# Reading an antibody interface with a nuclear transport factor 2 family protein

The target is a nuclear transport factor 2 family protein from Noviherbaspirillum sp., possibly a single domain of it. The site spans helices near its N-terminus, neighbouring strands and their loops.

Target sequence: MRPLDLCKRYLALLGQSDLDRVLQLFEPDATVVSPHYGTLGARTYHERFFADTDMSRAIGRIVNTYQAMKDTQHIALHFHYTWVRNDGKTIEFDCMNLYDLNADLTKFTKITRIYDTAPLQGKLRSVV

Starting antibody Fv: VH: EVQLQQSGPELVKPGASVKVSCKASGYTKGRSEMYWVKQNHGESLEWIAYIDLKYGVTFYNQKFQGKATVTLDKSSSTAFMHLNSLTSEDSAVYYCARRQGLNYFWGQGTLVTVSA VL: QAVVTQESALTTSPGETVTLTCRSSTGDVENILEFNWVQEKPDHLFSGLIGVYDDNIPGVPARFSGSLTGDKAVLTITGAQTEDEAIYFCALEEGLELVFGGGTKLTVL

Folding the sequences together gives this model.
């Protein structure tokens, strides 16, 4: 599987709320950094994210893909994302996922999520 | 295991309306999504509508706006598609399809025949 | 509106490897995260086969695999069997819209 395919697979599996399959993509000590949850271990991050989430997924096409100029271990995806929370609120935002891979390019050591938190801090559009 | 059971065949006259049901059963993780699909005379497939089975939020193919209306009875886990003002061009097999995980599960189809 | 294009018909033999392709008029399918291959057997028997980036889908024979390569989605049947004779549709999700290809009739002789 190409490293880019691994990055896309993460987004698809994240939308399925399947903790075990998501965690198979990570090294045991891997971390996730996000604006909402801060820095957490990969297991703890996904446990909390799925506990707060009714549904999430990327919407439409990936806007663009980026690779670090100096190595093959760092990839970024730019996409539009929807997050439906268990309280019924829907938040739609532009998101950048920054992926750090292990030396074999087979698992993530870190994912950094970058998105605007303003919708989370103010009034949010209700799905219901 | 997700199962979808659709209502039986309909034979109707031009200008009439029909209501197709799709009862969903089985466990799903996360938000359940259902699509309604038209198959024209065993050939092409056309998407009609989307419905979210938890909240009943709908989204329609523009071609079918005003023709099709999809609703949800949460208590019975049954979605309904109402087709109005039927013509011979509406004669088709209609399917519901439900996403579970990375798979889609299809209903058995409902034949609608519009005949003078 | 997107137009999704597939081969109209393909013929293969038992034991052969066959590939079916699917292209979108809106550009490279590699950027679509959600697509599916759907099998129609006689009497309107539809089955979902392959989702995006999944190696083993329960209930789908291991001989079926899907991939995305630039401008096309590919379904590969490794060691085709006579029961694989069917019509195969690709379905591309763009947002909440589902766009089908015209279908490929696979004959296994």
């Amino acid at each position: 599987m190409r490293p880019l395919d691994l990055c896309k697979r993460y987004l698809a599996l994240l939308g399925q709320s399947d903790l075990d399959r998501v965690l198979q993509l990570f090294e045991p000590d891997a971390t996730v950094v996000s604006p909402h949850y801060g820095t957490l271990g990969a297991r703890t991050y996904h446990e909390r994210f799925f506990a707060d989430t009714d549904m999430s997924r990327a919407i439409g096409r990936i806007v663009n893909t980026y690779q670090a100029m100096k190595d093959t271990q760092h990839i970024a995806l730019h996409f539009h994302y929807t997050w439906v929370r268990n309280d019924g609120k829907t938040i739609e935002f532009d998101c950048m996922n920054l992926y750090d891979l292990n030396a074999d390019l087979t698992k993530f050591t870190k994912i950094t999520r970058i998105y605007d938190t303003a919708p989370l801090q103010g009034k949010l559009r209700s799905v219901v | 295991e997700v199962q979808l059971q659709q209502s039986g065949p309909e034979l109707v006259k031009p200008g009439a309306s029909v209501k197709v049901s799709c009862k969903a059963s089985g466990y799903t993780k996360g938000r359940s999504e259902m699509y309604w699909v038209k198959q024209n005379h065993g050939e092409s497939l056309e998407w009609i509508a989307y419905i979210d089975l938890k909240y009943g939020v709908t989204f329609y193919n523009q071609k079918f706006q005003g023709k099709a209306t999809v609703t949800l009875d949460k208590s019975s886990s049954t979605a309904f598609m109402h087709l109005n003002s039927l013509t011979s061009e509406d004669s088709a097999v209609y399917y519901c399809a439900r996403r579970q995980g990375l798979n889609y599960f299809w209903g058995q189809g409902t034949l609608v025949t519009v005949s003078a | 509106q997107a137009v999704v294009t597939q081969e109209s018909a393909l013929t293969t033999s038992p034991g052969e490897t066959v590939t079916l392709t699917c292209r979108s008029s809106t550009g490279d399918v590699e950027n679509i995260l959600e697509f599916n291959w759907v099998q129609e057997k006689p009497d309107h028997l539809f089955s979902g086969l392959i989702g995006v980036y999944d190696d083993n889908i329960p209930g789908v024979p291991a001989r079926f695999s899907g991939s995305l390569t630039g401008d096309k989605a590919v379904l590969t049947i490794t060691g085709a069997q006579t029961e694989d004779e069917a019509i195969y549709f690709c379905a591309l999700e763009e947002g909440l819209e589902l766009v089908f290809g015209g279908g490929t009739k696979l004959t296994v002789l």

Numbering runs sequentially along each chain. Binder residues are marked VH or VL, and unmarked residues belong to the target. Nothing here is measured: the structures are predicted, and each outcome compares their computed interface scores. Each round is judged against the reference, the best design so far.

## 1. VL Tyr53→Trp

VL Tyr53, in CDR-L2, rests against Asp5, Lys8 and Arg9 and makes a backbone hydrogen bond to Arg9. What does a larger ring do here?

The design ranks about the same, and tyrosine stays. Tryptophan keeps those contacts and reaches Ala12, while VH Arg31 loses its packing against Met55. The gain and loss may cancel.

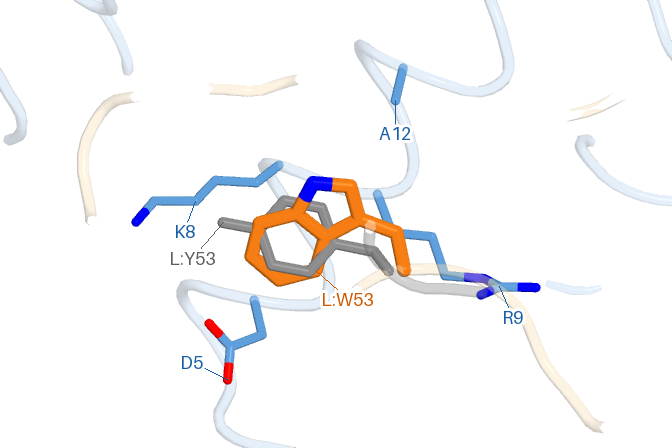
VL Tyr53→Trp beside Asp5, Lys8, Arg9 and Ala12, with the old side chain gray, the new one orange and target residues blue. Throughout, dashed lines are the polar contacts of just the one model drawn; only those that persist from model to model count as bonds in the text.

## 2. VL Gly95→Ala

In CDR-L3, the backbone of VL Gly95 hydrogen-bonds to Arg57. How much does an added methyl group matter?

Computed binding goes down sharply, so glycine remains. The variant cannot be placed on the target with confidence. The loop's shape may have changed, but the contacts offer no explanation.

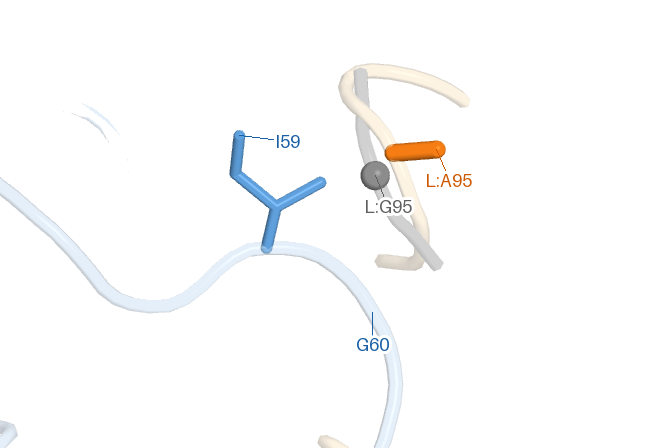
VL Gly95→Ala, overlaid on the reference pose near Ile59 and Gly60.

## 3. VL Leu33→Glu

VL Leu33, in CDR-L1, nestles against Lys8, Leu11 and Ile62. How does an acid fare among a lysine and two hydrophobic residues?

It ranks far worse and is dropped. No reliable binding arrangement emerges. Leucine probably covers a nonpolar patch, where stripping water from a carboxylate would cost more than pairing with Lys8 could repay.

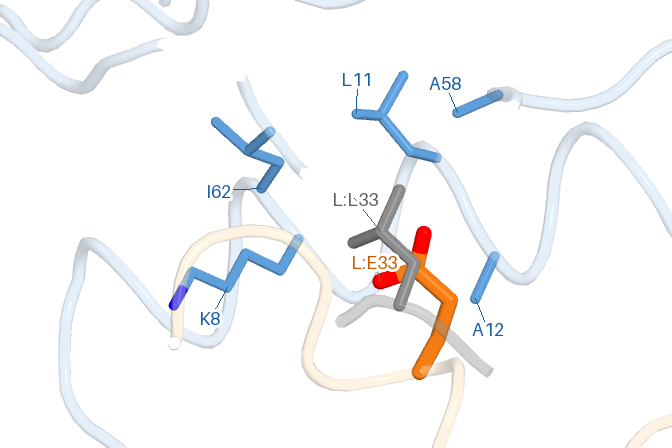
VL Leu33→Glu, overlaid on the reference pose among Lys8, Leu11, Ala12, Ala58 and Ile62.

## 4. VL Ile32→Pro

Next door, VL Ile32 leans on Arg61. What follows when proline takes its place?

The modelled interface deteriorates greatly, and isoleucine is retained. The variant's placement is uncertain. Lost packing against Arg61 could be responsible, as could proline's constraint on the CDR-L1 backbone.

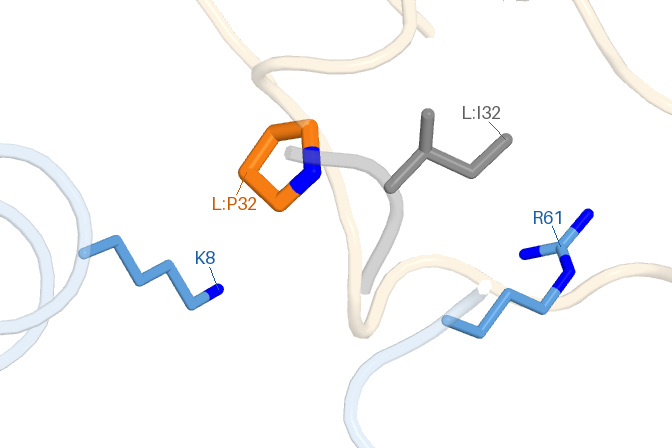
VL Ile32→Pro, superimposed on the reference pose by Lys8 and Arg61.

## 5. VH Arg31→Phe

VH Arg31, in CDR-H1, lies against Met55. Does phenylalanine suit that nonpolar neighbour?

The variant is far inferior by the score, so arginine stays. The prediction yields no trustworthy complex. This position may need arginine's flexibility or polar tip, though the Met55 contact alone does not show why.

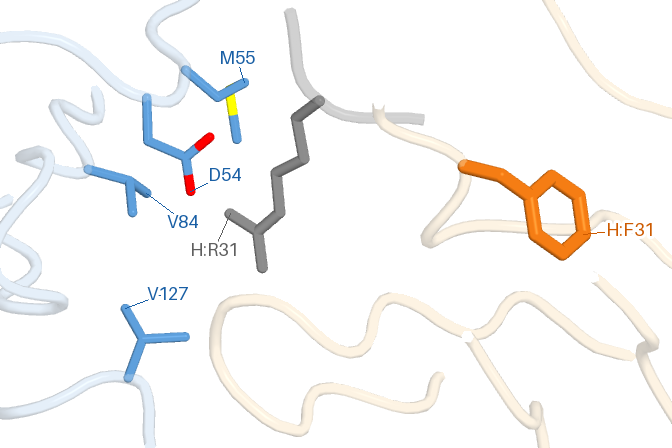
VH Arg31→Phe, superimposed on the reference pose near Asp54, Met55, Val84 and Val127.

## 6. VL Glu34→Tyr

VL Glu34, in CDR-L1, only grazes Ala12, Gln16 and Arg57. What happens when its charge gives way to an aromatic ring?

The design is predicted to bind more tightly and becomes the reference. Tyrosine packs against Ala12, Arg57 and Ala58 and hydrogen-bonds to the Ala58 backbone. Bridging helix and strand in this way seems to outweigh the loss of the bond between VL Gly95 and Arg57.

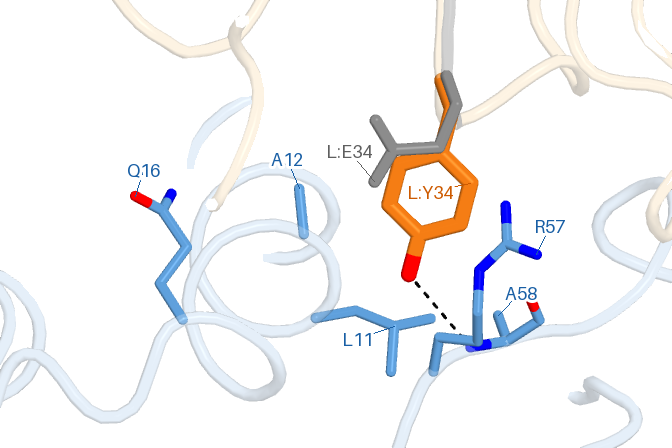
VL Glu34→Tyr with Leu11, Ala12, Gln16, Arg57 and Ala58.

## 7. VL Ile32→Asp

The starting partner of VL Ile32, Arg61, is positively charged. Can an aspartate make use of that?

Computed binding drops steeply, and isoleucine again remains. No dependable complex is found. With proline and aspartate both faring badly, isoleucine's branched hydrocarbon probably matters, either for packing or for supporting the loop.

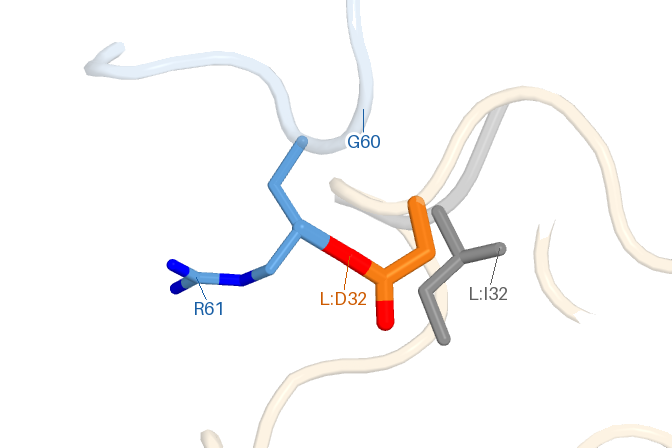
VL Ile32→Asp near Gly60 and Arg61.

## 8. VH Val57→Ile

VH Val57, in CDR-H2, has no consistent contact with the target. Does a slightly longer side chain make a difference?

The ranking hardly moves, and valine is kept. Isoleucine finds no lasting partner either, presumably because the target is out of reach.

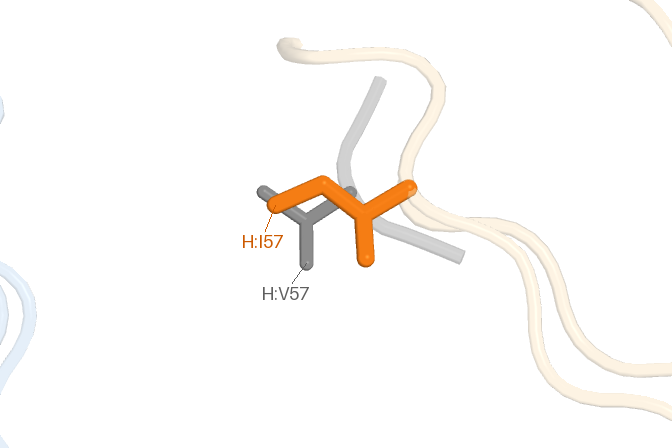
VH Val57→Ile, with no target residue close enough to draw.

## 9. VL Leu96→Phe

In the current reference, VL Leu96 of CDR-L3 just brushes Arg57 and Ile59. What does a phenyl ring change?

Computed binding is essentially level, so leucine stays. Phenylalanine does settle against Ile59, but that contact appears to bring little net benefit.

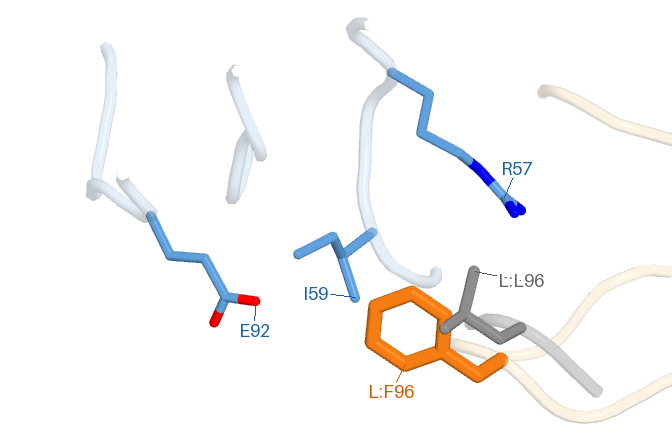
VL Leu96→Phe alongside Arg57, Ile59 and Glu92.

## 10. VL Thr26→Ser

VL Thr26, in CDR-L1, hydrogen-bonds to Arg61. Does it matter if the hydroxyl stays but the methyl goes?

The two designs are comparable by the score, and the reference stands. Serine preserves the bond, suggesting that the methyl is dispensable. A new backbone hydrogen bond from VL Leu68 to Arg2 brings no clear advantage.

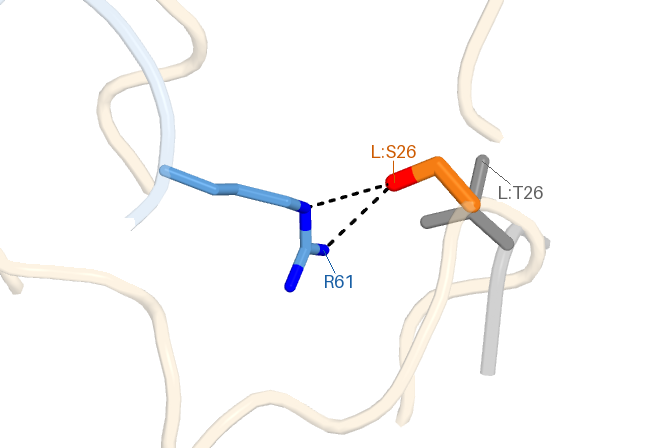
VL Thr26→Ser next to Arg61.

## 11. VL Glu30→Gln

VL Glu30, also in CDR-L1, forms salt bridges with Arg2 and Lys8 and a backbone hydrogen bond to Lys8. How does a neutral amide of similar shape compare?

The variant is predicted to bind more weakly and is set aside. The backbone bond survives but both salt bridges vanish, which points to the negative charge as the useful feature.

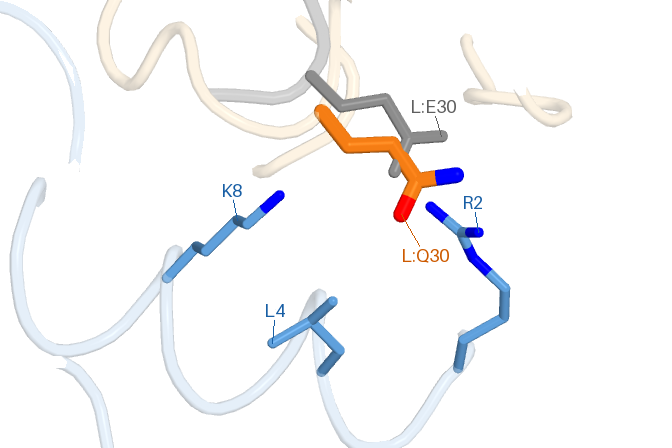
VL Glu30→Gln with Arg2, Leu4 and Lys8.

## 12. VH Gly101→Ser

VH Gly101, in CDR-H3, now makes only glancing contact with Gln16. What comes of giving it a small polar side chain?

The modelled interface improves, and serine joins VL Tyr34 in the reference. It hydrogen-bonds to Asp18. Meanwhile VH Arg31 gains hydrogen bonds to the backbones of Gly15 and Gln16 and packs against Gln16, although VH Lys54 loses its salt bridge with Asp54. A closer fit along the stretch from Gly15 to Asp18 is the likely benefit.

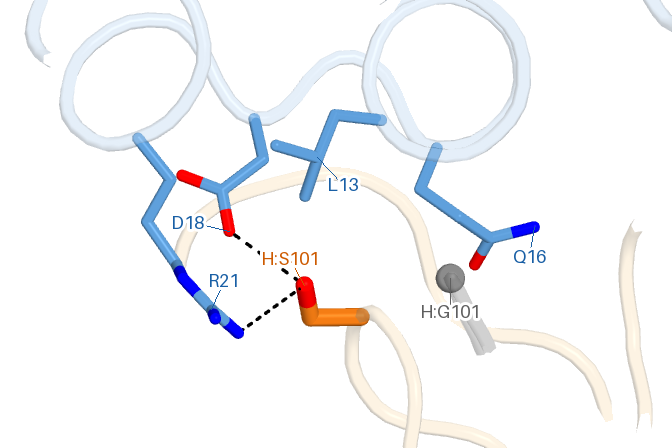
VH Gly101→Ser among Leu13, Gln16, Asp18 and Arg21.

## 13. VL Gly95→Lys

By now VL Gly95 merely skims Arg57 and Gly60. How does a long, positive side chain fare where alanine was tried?

It ranks better and is carried forward. The lysine itself holds no steady contact with the target. Elsewhere, VH Arg31 gains hydrogen bonds to the Thr53 and Met55 backbones and packing against Arg57, giving up its Met55 packing and its bond to the Ser56 backbone. The salt bridge from VH Glu33 to Arg57 also goes.

The benefit therefore seems indirect, perhaps a shift in how the antibody sits. Alanine was tested in a different reference, so the two results give no simple rule about size.

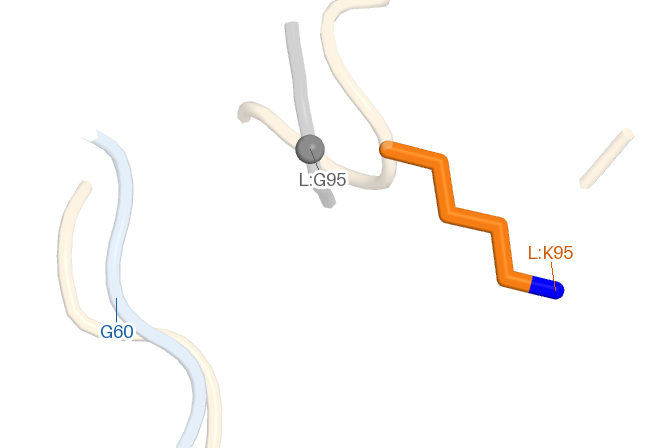
VL Gly95→Lys near Gly60.

## 14. VL Leu96→Phe

VL Leu96 now fits against Arg57, Ile59, Thr82 and Val84, with a backbone hydrogen bond to Arg57. What does phenylalanine do in these surroundings?

Computed binding goes down, and leucine is retained. The ring touches Met55 and Arg57 but loses the backbone bond and the other packing. VH Arg31 trades its bonds to the Gly15 and Met55 backbones for one to the Asp54 backbone, and its charge comes close to that of Arg57. VH Tyr35 loses a hydrogen bond to Arg57, while VH Glu33 regains its salt bridge.

A substitution that was neutral in round 9 probably costs more now because leucine has a snug fit to lose.

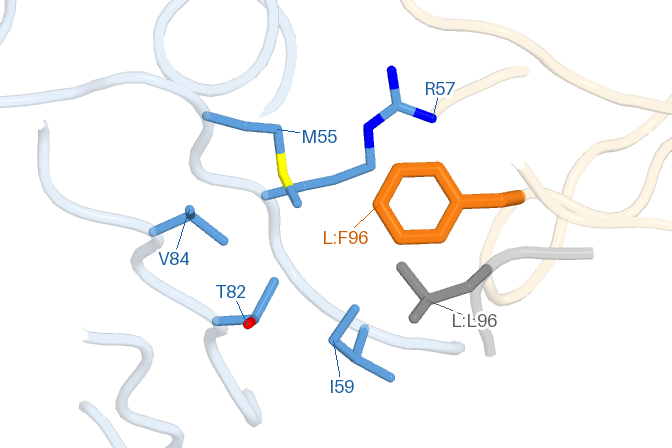
VL Leu96→Phe with Met55, Arg57, Ile59, Thr82 and Val84.

## 15. VH Val57→Ile

VH Val57 has come to rest against Ser56, Asn86 and Gly88. With the target in reach, does isoleucine's extra carbon count?

The modelled interface is about as good as before, and valine stays. Isoleucine touches the same residues, and VH Arg31 regains packing against Met55. Either branched side chain seems adequate.

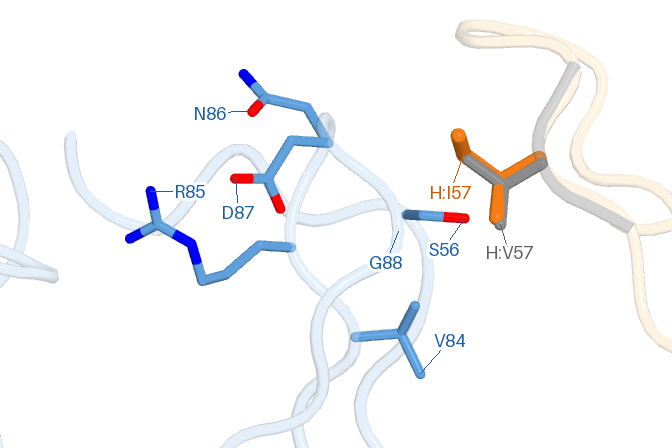
VH Val57→Ile beside Ser56 and the stretch from Val84 to Gly88.

## What this target asks of a binder

The best design is that of round 13, carrying VL Glu34→Tyr + VH Gly101→Ser + VL Gly95→Lys. It ranks far better than the start, and its interface is predicted with confidence.

Final sequence: VH: EVQLQQSGPELVKPGASVKVSCKASGYTKGRSEMYWVKQNHGESLEWIAYIDLKYGVTFYNQKFQGKATVTLDKSSSTAFMHLNSLTSEDSAVYYCARRQSLNYFWGQGTLVTVSA VL: QAVVTQESALTTSPGETVTLTCRSSTGDVENILYFNWVQEKPDHLFSGLIGVYDDNIPGVPARFSGSLTGDKAVLTITGAQTEDEAIYFCALEEKLELVFGGGTKLTVL

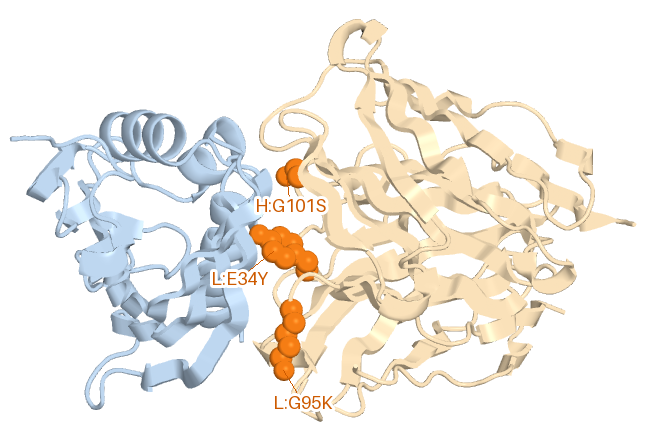
The final complex, with the target pale blue, the binder pale orange and side chains that differ from the start as orange spheres.

The predictions favor nonpolar packing across the target's helix and strands. VL Leu33 covers Leu11 and Ile62, and VL Leu96 fits against Ile59, Thr82 and Val84. VL position 34 suits a ring that can also hydrogen-bond: in the final complex its tyrosine lies against Ala12, Gln16 and Ile59 and bonds to the Ala12 backbone.

Around this core they favor polar partners, with a small hydroxyl at VH position 101 for Asp18 and arginine at VH position 31 for exposed backbone. Acids face the target's arginines: VL Asp28 and VL Glu94 pair with Arg61, and VL Glu93 with Arg57, though none of these acids was varied. Glutamate is preferred to glutamine at VL position 30, even though its salt bridges are absent from the final model.

The predictions disfavor an acid at VL position 32 or 33, proline at VL position 32, and phenylalanine at VH position 31 or in place of a well-seated VL Leu96. Conservative substitutions at VL positions 26 and 53 and VH position 57 change little. At VL position 95, where alanine ranks far worse in one design and lysine better in another, any choice needs judging in the design that will carry it.